# Mutations in a minibinder against a Psychromonas DUF1499 protein

The target was a DUF1499 domain-containing protein from Psychromonas.

Target sequence: MKTHRLLTALTAAFAIVALGACSDKLPADSGLSGSSFTACPASPNCVSSDSDAGDSEHFIAPLRFESSPEKAWSAVREEMQVLARTTIIAEKKNYLHFEVRSAFWGFVDDVKLQLRPNEGIIAVFSASRSGYYDFAVNRKRIENIRNKLLKRGVITCTGC

Starting binder sequence: NLSPSLGEVDFSDPKAVADAKKAVAKFLKEFKEFIDKAPPGRKEALEATRRFYEEKALAKFASQ

In silico complex, binder last:
């Protein structure tokens, strides 16, 4: 009696999903080669070197090098990989995406790094995947990495 | 200097569990004090965050 309405609705929903699944376009917000990071959300649990410098809640300075981009890039990979509960999710020529998990609470943070040799920087992004307030954990993580790289002499502290 | 950081907890060790419970209680108390001083426009989101932390801790201790 009314089975055609249900089949039509299910077919339409399936077709919409199938069309989305068949897209060949790379997402604009992938953060892969040549792209800026996706903007931080309004919540304070995100820092990005691509944020406006006047946005003090979200802005963090990039990791700046003056000599070997390769040495700086290799060093940041090493320092990230030795952090507790940190795994590589994606690795491309000039791009790294790490997932960092808290020991007790089970929260997940995303850390994204992009080597930009023409700018003399490693751009950085660190954000909590969920929630609202992170107690500056994402900022502290990047600043701790910066300090380790400064001690190794692979980055400089312009404006420190 | 409010921090949500807790280390790994050995749930087979009653002292480690007791210490973790004390650390969670201290954190939640300090977080409440932080919220009391926060701008009015942020208090609701911060209270929801604090409730979320409390619920996760209760679930974690109950599941052991």
């Amino acid at each position: 009696m009314k089975t055609h309405r249900l089949l039509t609705a299910l077919t339409a929903a399936f077709a919409i999903v199938a069309l989305g699944a068949c897209s060949d376009k790379l997402p604009a917000d992938s953060g892969l080669s040549g792209s800026s990071f996706t903007a931080c959300p309004a919540s304070p649990n995100c820092v990005s070197s691509d944020s406006d410098a006047g946005d003090s809640e979200h802005f963090i300075a990039p990791l700046r090098f003056e000599s070997s981009p390769e040495k700086a890039w290799s060093a940041v990979r090493e320092e990230m990989q030795v952090l507790a509960r940190t795994t590589i999710i994606a690795e491309k020529k000039n791009y790294l995406h790490f997932e960092v998990r808290s020991a007790f609470w089970g929260f997940v943070d995303d850390v994204k790094l992009q080597l930009r040799p023409n700018e003399g920087i490693i751009a950085v992004f660190s954000a909590s995947r969920s929630g609202y307030y992170d107690f500056a954990v994402n900022r502290k993580r990047i600043e701790n990495i910066r300090n380790k790289l400064l001690k190794r002499g692979v980055i400089t502290c312009t404006g420190c | 200097n409010l921090s949500p950081s807790l280390g790994e907890v050995d749930f087979s060790d009653p002292k480690a569990v007791a210490d973790a419970k004390k650390a969670v209680a201290k954190f939640l108390k300090e977080f409440k004090e932080f919220i009391d001083k926060a701008p009015p426009g942020r208090k609701e989101a911060l209270e929801a965050t604090r409730r979320f932390y409390e619920e996760k801790a209760l679930a974690k201790f109950a599941s052991q």

All structures and binding outcomes here were computed, and none was tested experimentally.

## P4Y and L46I

In the starting binder, the first baseline, loop residue Pro4 touched the target's Phe135 and Val137 and made a backbone hydrogen bond to Trp105. Leu46, in helix 2, lay against the target's Tyr132 and Tyr133. With P4Y and L46I, predicted recognition deteriorated sharply. Tyr4 kept only the hydrogen bond, Ile46 had no lasting contact, and the binder's Tyr53 left the target's Phe135. Either loss of packing could have been responsible.

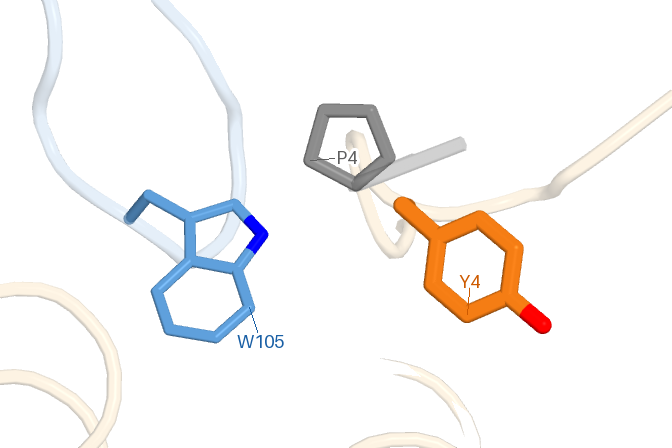
P4Y near target Trp105, with the old binder laid onto the new pose; close-ups show old side chains gray, new ones orange and target residues blue. Dashes in these pictures mark polar contacts in a single prediction; the discussion ignores those that don't recur across predictions.

## F31Y and A57G

The binder's Phe31, in helix 1, touched the target's Phe135, and Ala57, in helix 2, touched its Trp105. The F31Y/A57G design was predicted to bind far worse. It could not be placed on the target with confidence, so no contacts explained the result.

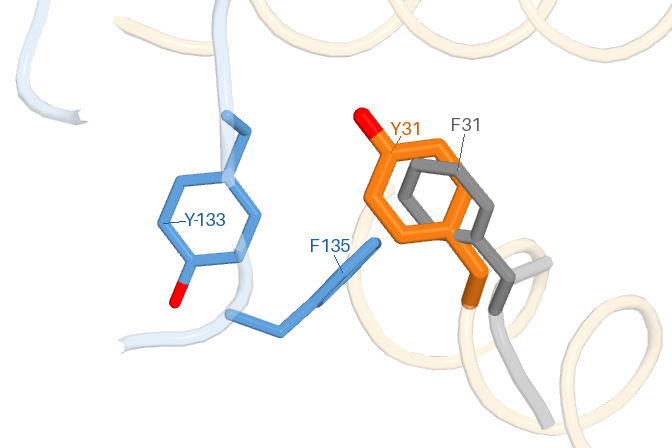
F31Y with target Tyr133 and Phe135.

## F27V and F61Y

Phe27 in helix 1 bridged the target's Trp105 and Phe135, while Phe61 in helix 2 met its Phe104. Against the baseline, F27V with F61Y came out far worse in prediction. Val27 only grazed Trp105, Tyr61 only grazed Phe104, and the binder's Glu8 lost its salt bridge to the target's Arg85. Valine was probably too short to span two rings, though this pair did not isolate it.

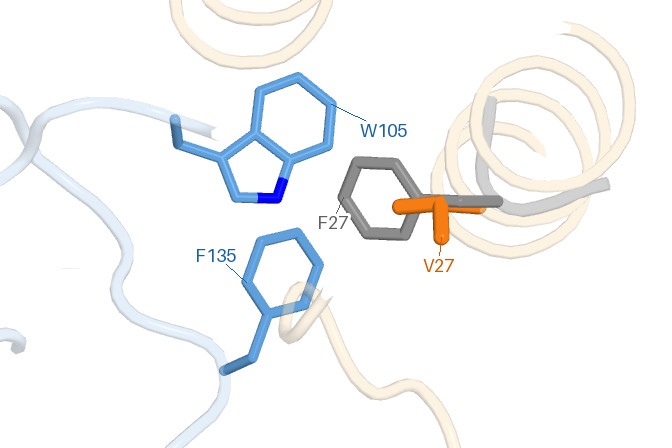
F27V with target Trp105 and Phe135.

## E8I and K60S

Besides pairing with the target's Arg85, the binder's loop residue Glu8 touched its Ala103. Lys60 in helix 2 lay against the target's Phe104 and hydrogen-bonded to its backbone. The model suggested that E8I with K60S hindered recognition. Both polar links vanished, although Ser60 still touched Phe104. The binder's Pro4, Lys56 and Ala57 also lost contacts, suggesting a wider loosening.

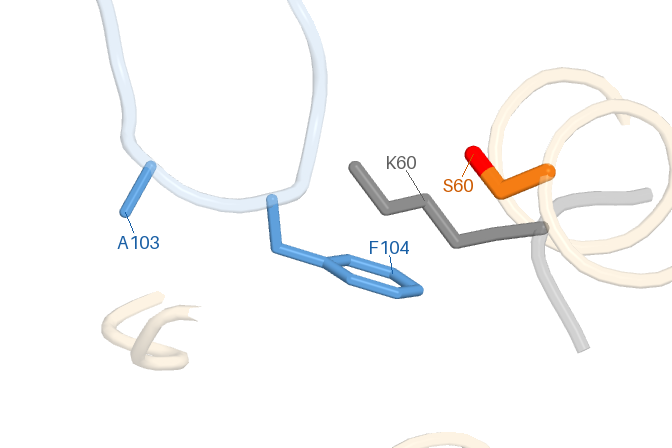
K60S with target Ala103 and Phe104.

## F27Y

F27Y added a hydroxyl to the binder ring lying against the target's Trp105 and Phe135. The predicted outcome was a steep decline in binding. Tyr27 left Trp105 and scarcely reached Phe135, the binder's Tyr53 lost Phe135 too, and the salt bridge to the target's Arg85 broke. This nonpolar site apparently had no room or partner for a hydroxyl.

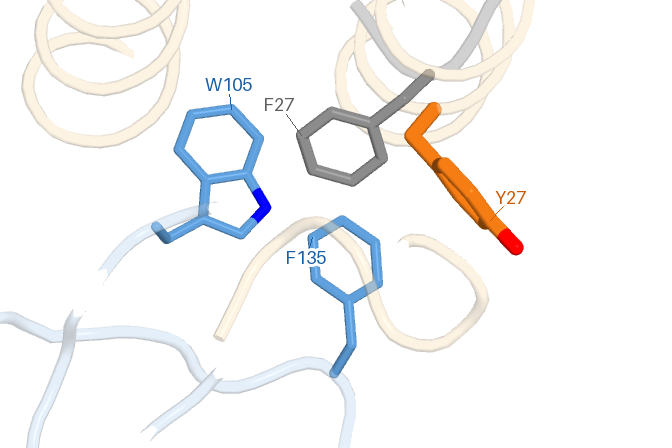
F27Y with target Trp105 and Phe135.

## F34Y and A45L

Phe34 in helix 1 touched the target's Tyr133, and Ala45 in helix 2 touched its Tyr132. With F34Y and A45L, predicted recognition continued essentially unaltered. Both contacts survived, and Tyr34 added a hydrogen bond to Tyr133. That bond may merely have replaced one with water, and the baseline stayed.

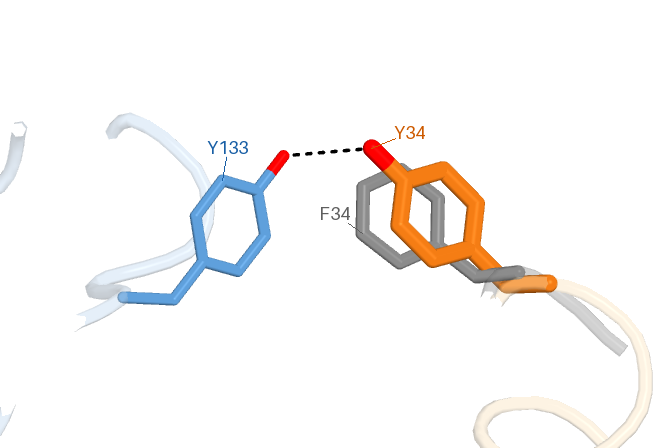
F34Y with target Tyr133.

## E8Q

E8Q removed the charge from the binder's Glu8, which paired with the target's Arg85 and touched its Ala103. This design was expected to bind about equally well. Gln8 kept the Ala103 contact without the salt bridge, suggesting that the bridge contributed little.

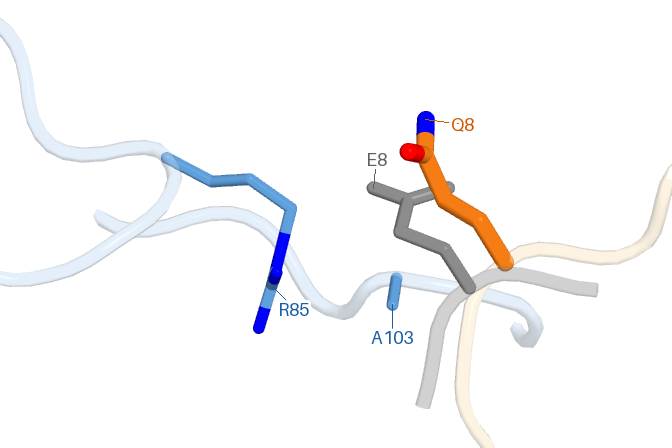
E8Q with target Arg85 and Ala103.

## L2K and F11W

In the binder's opening loop, Leu2 rested on the target's Phe135 and Phe11 brushed its Phe104. Relative to the baseline, L2K with F11W was predicted to bind worse. Trp11 settled against Phe104, but Lys2 found no stable partner and the binder's Pro4 lost the target's Val137. A charge may have suited that greasy edge poorly, or the larger ring may have shifted the loop.

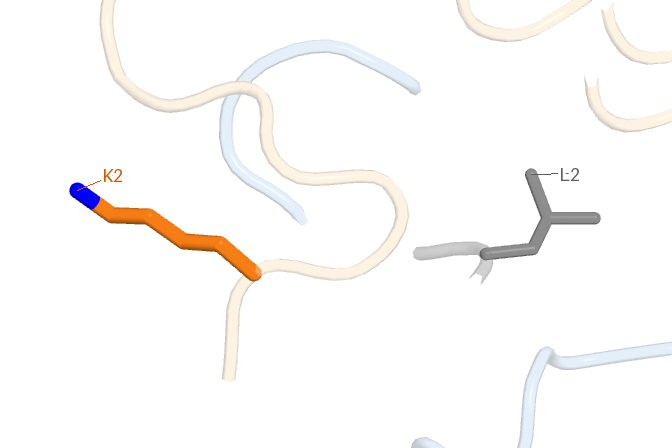
L2K, with the old binder laid onto the new pose and no target residue near enough to draw.

## L2Y and Y53H

The binder's Leu2 touched the target's Phe135, while Tyr53 in helix 2 reached its Trp105, Phe107 and Phe135. The model suggested that L2Y with Y53H severely hindered recognition. No reliable pose emerged. The smaller, more polar histidine may have filled that aromatic cluster poorly, but Tyr2 could not be excluded.

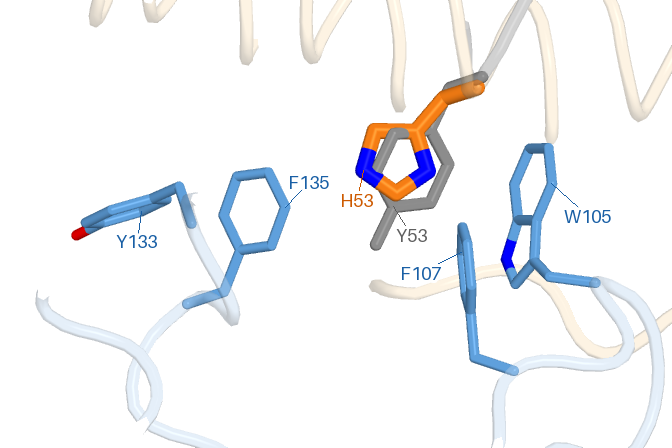
Y53H with target Trp105, Phe107, Tyr133 and Phe135, the variant laid onto the earlier design's pose.

## A45G and L46M

These mutations changed neighbours in helix 2: Ala45, on the target's Tyr132, and Leu46, on its Tyr132 and Tyr133. The predicted outcome was improved binding, and this design became the baseline. Gly45 hardly met Tyr132, while Met46 held both tyrosines. The binder's Thr49 now lay against Tyr133 and hydrogen-bonded to its backbone. Flexible methionine, the space freed by glycine, or both may have let the helix sit closer.

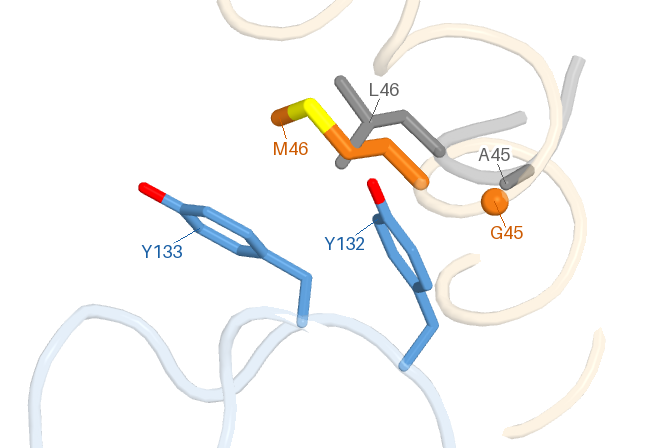
L46M and A45G with target Tyr132 and Tyr133.

## F52E

Phe52 in helix 2 lay against the target's Phe107. With F52E, predicted recognition improved, and the mutation joined A45G and L46M in the baseline. Glu52 still touched Phe107 and added a hydrogen bond to the target's Ser130, while the binder's Phe34 gained the target's Phe135. Glutamate seemed to serve both neighbours, offering methylenes to the ring and a carboxylate to the serine.

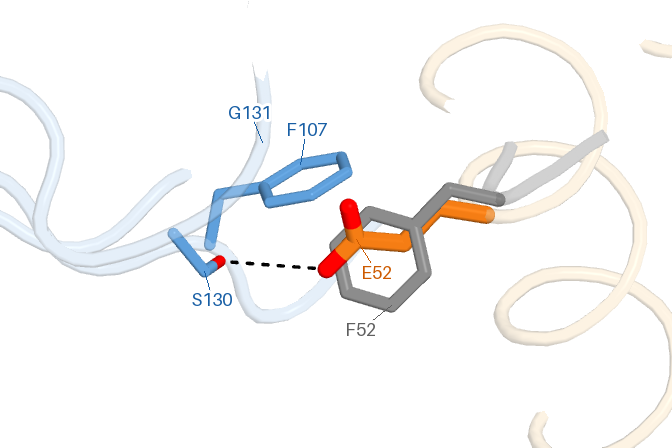
F52E with target Phe107, Ser130 and Gly131.

## P4I and G7L

In the binder's loop, Pro4 touched the target's Phe135 and Val137 and hydrogen-bonded to Trp105, while Gly7 skimmed its Ala103 and Phe104. The P4I/G7L design was expected to bind worse. Ile4 kept the bond but packed against Trp105 instead, and Leu7 gained packing and a backbone hydrogen bond with Phe104. However, the binder's Leu6 lost both Phe104 and Trp105, and its Val24 lost Phe104. Replacing proline and glycine probably reshaped the loop.

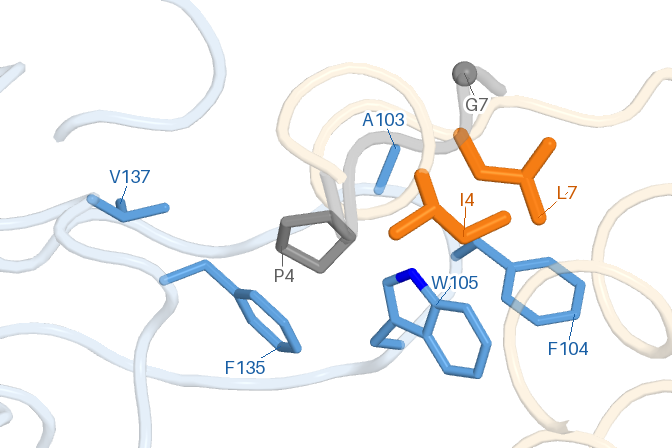
P4I and G7L with target Ala103, Phe104, Trp105, Phe135 and Val137.

## L6A and V24H

The binder's Leu6, in the loop, and Val24, in helix 1, each touched the target's Phe104 and Trp105. Against the baseline, L6A with V24H came out worse in prediction. Ala6 kept only Phe104, His24 kept only Trp105, and the binder's Phe27 lost Trp105. One smaller and one more polar side chain probably enclosed these rings less well.

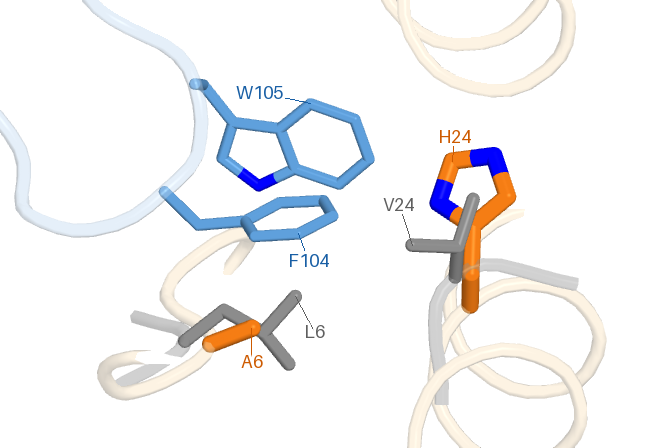
L6A and V24H with target Phe104 and Trp105.

## F61Y

Now made alone, F61Y altered the helix 2 ring that touched the target's Phe104. The model suggested no real effect on recognition, and Phe61 was retained. Tyr61 only grazed Phe104, and the binder's Ala57 lost the target's Trp105. This tolerance pointed to F27V as the likelier cause of the earlier pair's decline, although the baseline had since changed.

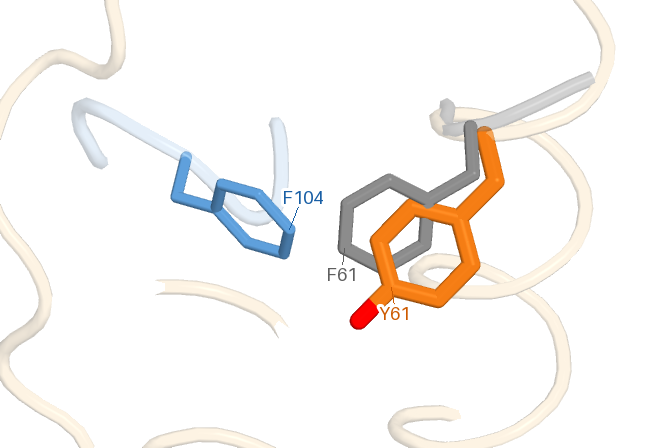
F61Y with target Phe104.

## L2I

L2I replaced the binder's loop residue Leu2, on the target's Phe135, with its isomer. The predicted outcome was little change in binding. Ile2 kept the contact, so either aliphatic shape seemed adequate, and the baseline stayed.

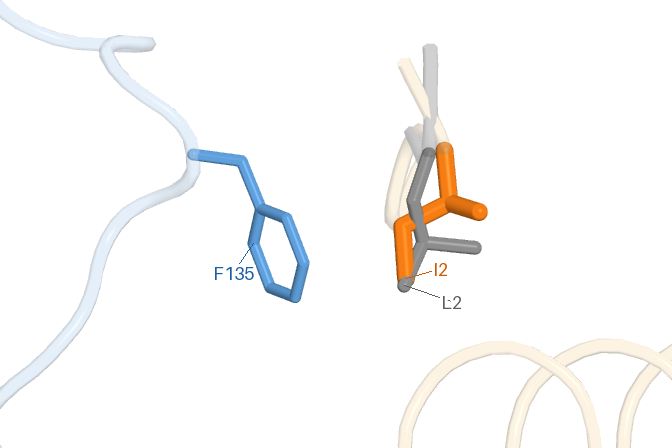
L2I with target Phe135.

## A57G and K60Q

In the baseline's helix 2, Ala57 touched the target's Trp105, and Lys60 touched its Phe104, now without a hydrogen bond. With A57G and K60Q, predicted recognition remained about level, and neither was adopted. Gly57 made only faint contacts, while Gln60 packed against Phe104 and bonded to its backbone. Glycine's tolerance here cast suspicion on F31Y in the earlier F31Y/A57G design.

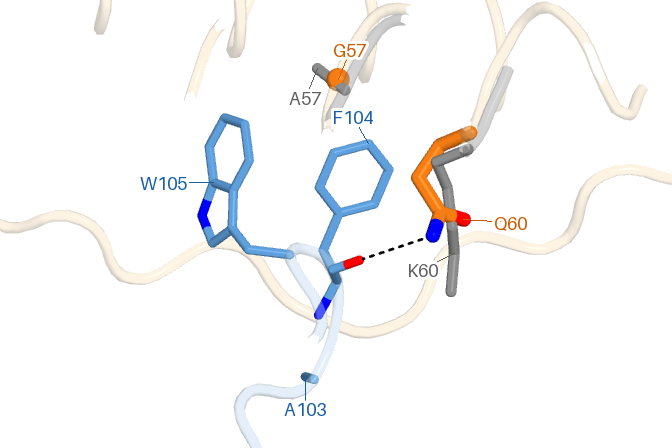
K60Q and A57G with target Ala103, Phe104 and Trp105.

## A57W

A57W put a large ring in place of the binder's small Ala57, beside the target's Trp105. This design was expected to bind worse. Trp57 reached the target's Phe104 and Trp105, but the binder's Val24, Phe27 and Phe34 lost Phe104, Trp105 and Phe135, respectively. The added bulk probably wedged helix 1 away from the target.

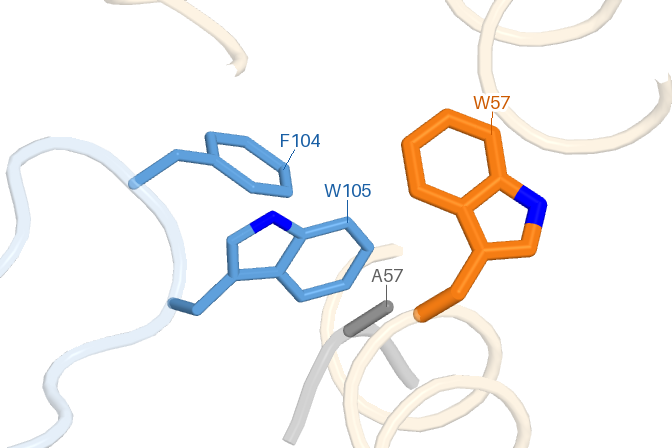
A57W with target Phe104 and Trp105.

## F31M and F34Y

The baseline's Phe31 and Phe34, in helix 1, both touched the target's Tyr133 and Phe135. Relative to it, F31M with F34Y was predicted to bind worse. Tyr34 kept both contacts and hydrogen-bonded to Tyr133, whereas Met31 kept only Phe135. Since F34Y had appeared in a neutral pair, losing the ring at 31 was the likelier cause.

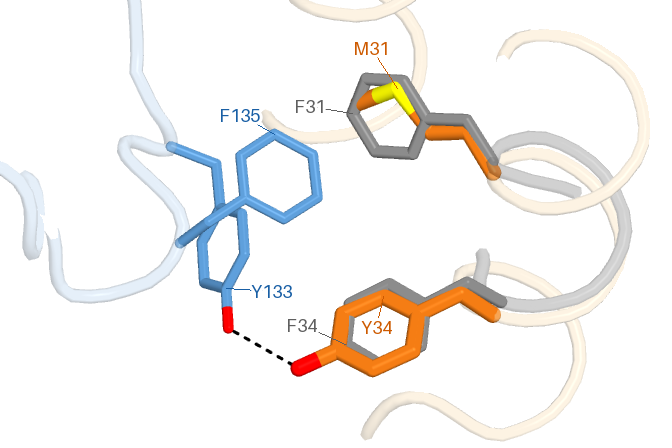
F34Y and F31M with target Tyr133 and Phe135.

## K60Q

K60Q alone replaced the helix 2 lysine resting on the target's Phe104. The model suggested that recognition was largely unaffected, and the baseline stayed. Gln60 kept that contact and added a backbone hydrogen bond to Phe104, which the binder's Ala57 now touched too. Neither the positive charge nor the bond appeared decisive.

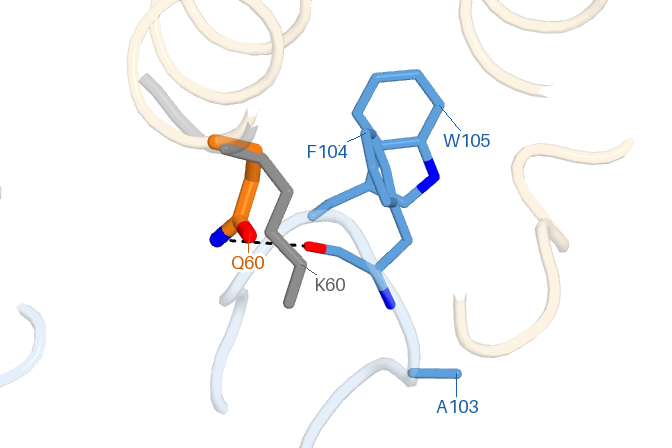
K60Q with target Ala103, Phe104 and Trp105.

## The resulting design and what the predictions favored

The best design carried A45G, L46M and F52E. It had a confidently modelled interface and was predicted to bind far better than the start.

Final binder sequence: NLSPSLGEVDFSDPKAVADAKKAVAKFLKEFKEFIDKAPPGRKEGMEATRREYEEKALAKFASQ

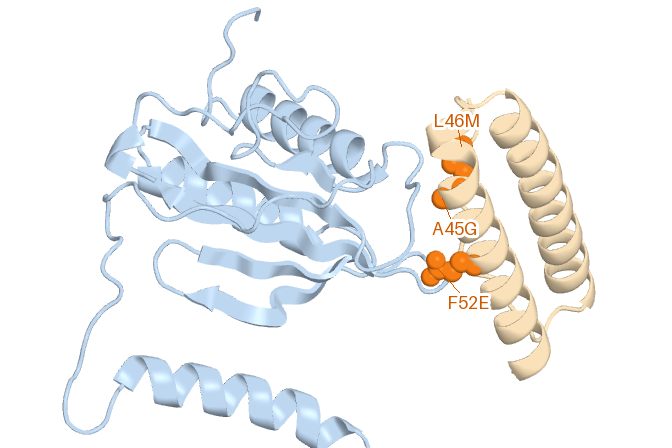
The final complex, target pale blue and binder pale orange, with side chains that differ from the start as orange spheres.

The predictions favored a close, nonpolar fit around the target's aromatic loop residues, especially Phe104, Trp105, Phe107, Tyr132, Tyr133 and Phe135. The binder's Phe27, Phe31 and Tyr53 formed the centre, supported by Pro4, Leu6 and Val24. Every design that changed one of these lost predicted binding, although only position 27 was tested alone. Position 2 accepted leucine or isoleucine, and position 57 suited a small side chain.

The predicted gains came along helix 2. Gly45 with Met46 accompanied Thr49's bonding to the target's backbone, and Glu52 combined packing on the target's Phe107 with a hydrogen bond to its Ser130. Binder positions 8 and 60 tolerated glutamine, and 61 tolerated tyrosine.

The models argued against a hydroxyl at binder position 27, bulk at 57 and, less certainly, replacing the rings at 31 and 53 or reshaping the opening loop. New contacts did not pay when they displaced the existing packing around the target's Phe104, Trp105 and Phe135.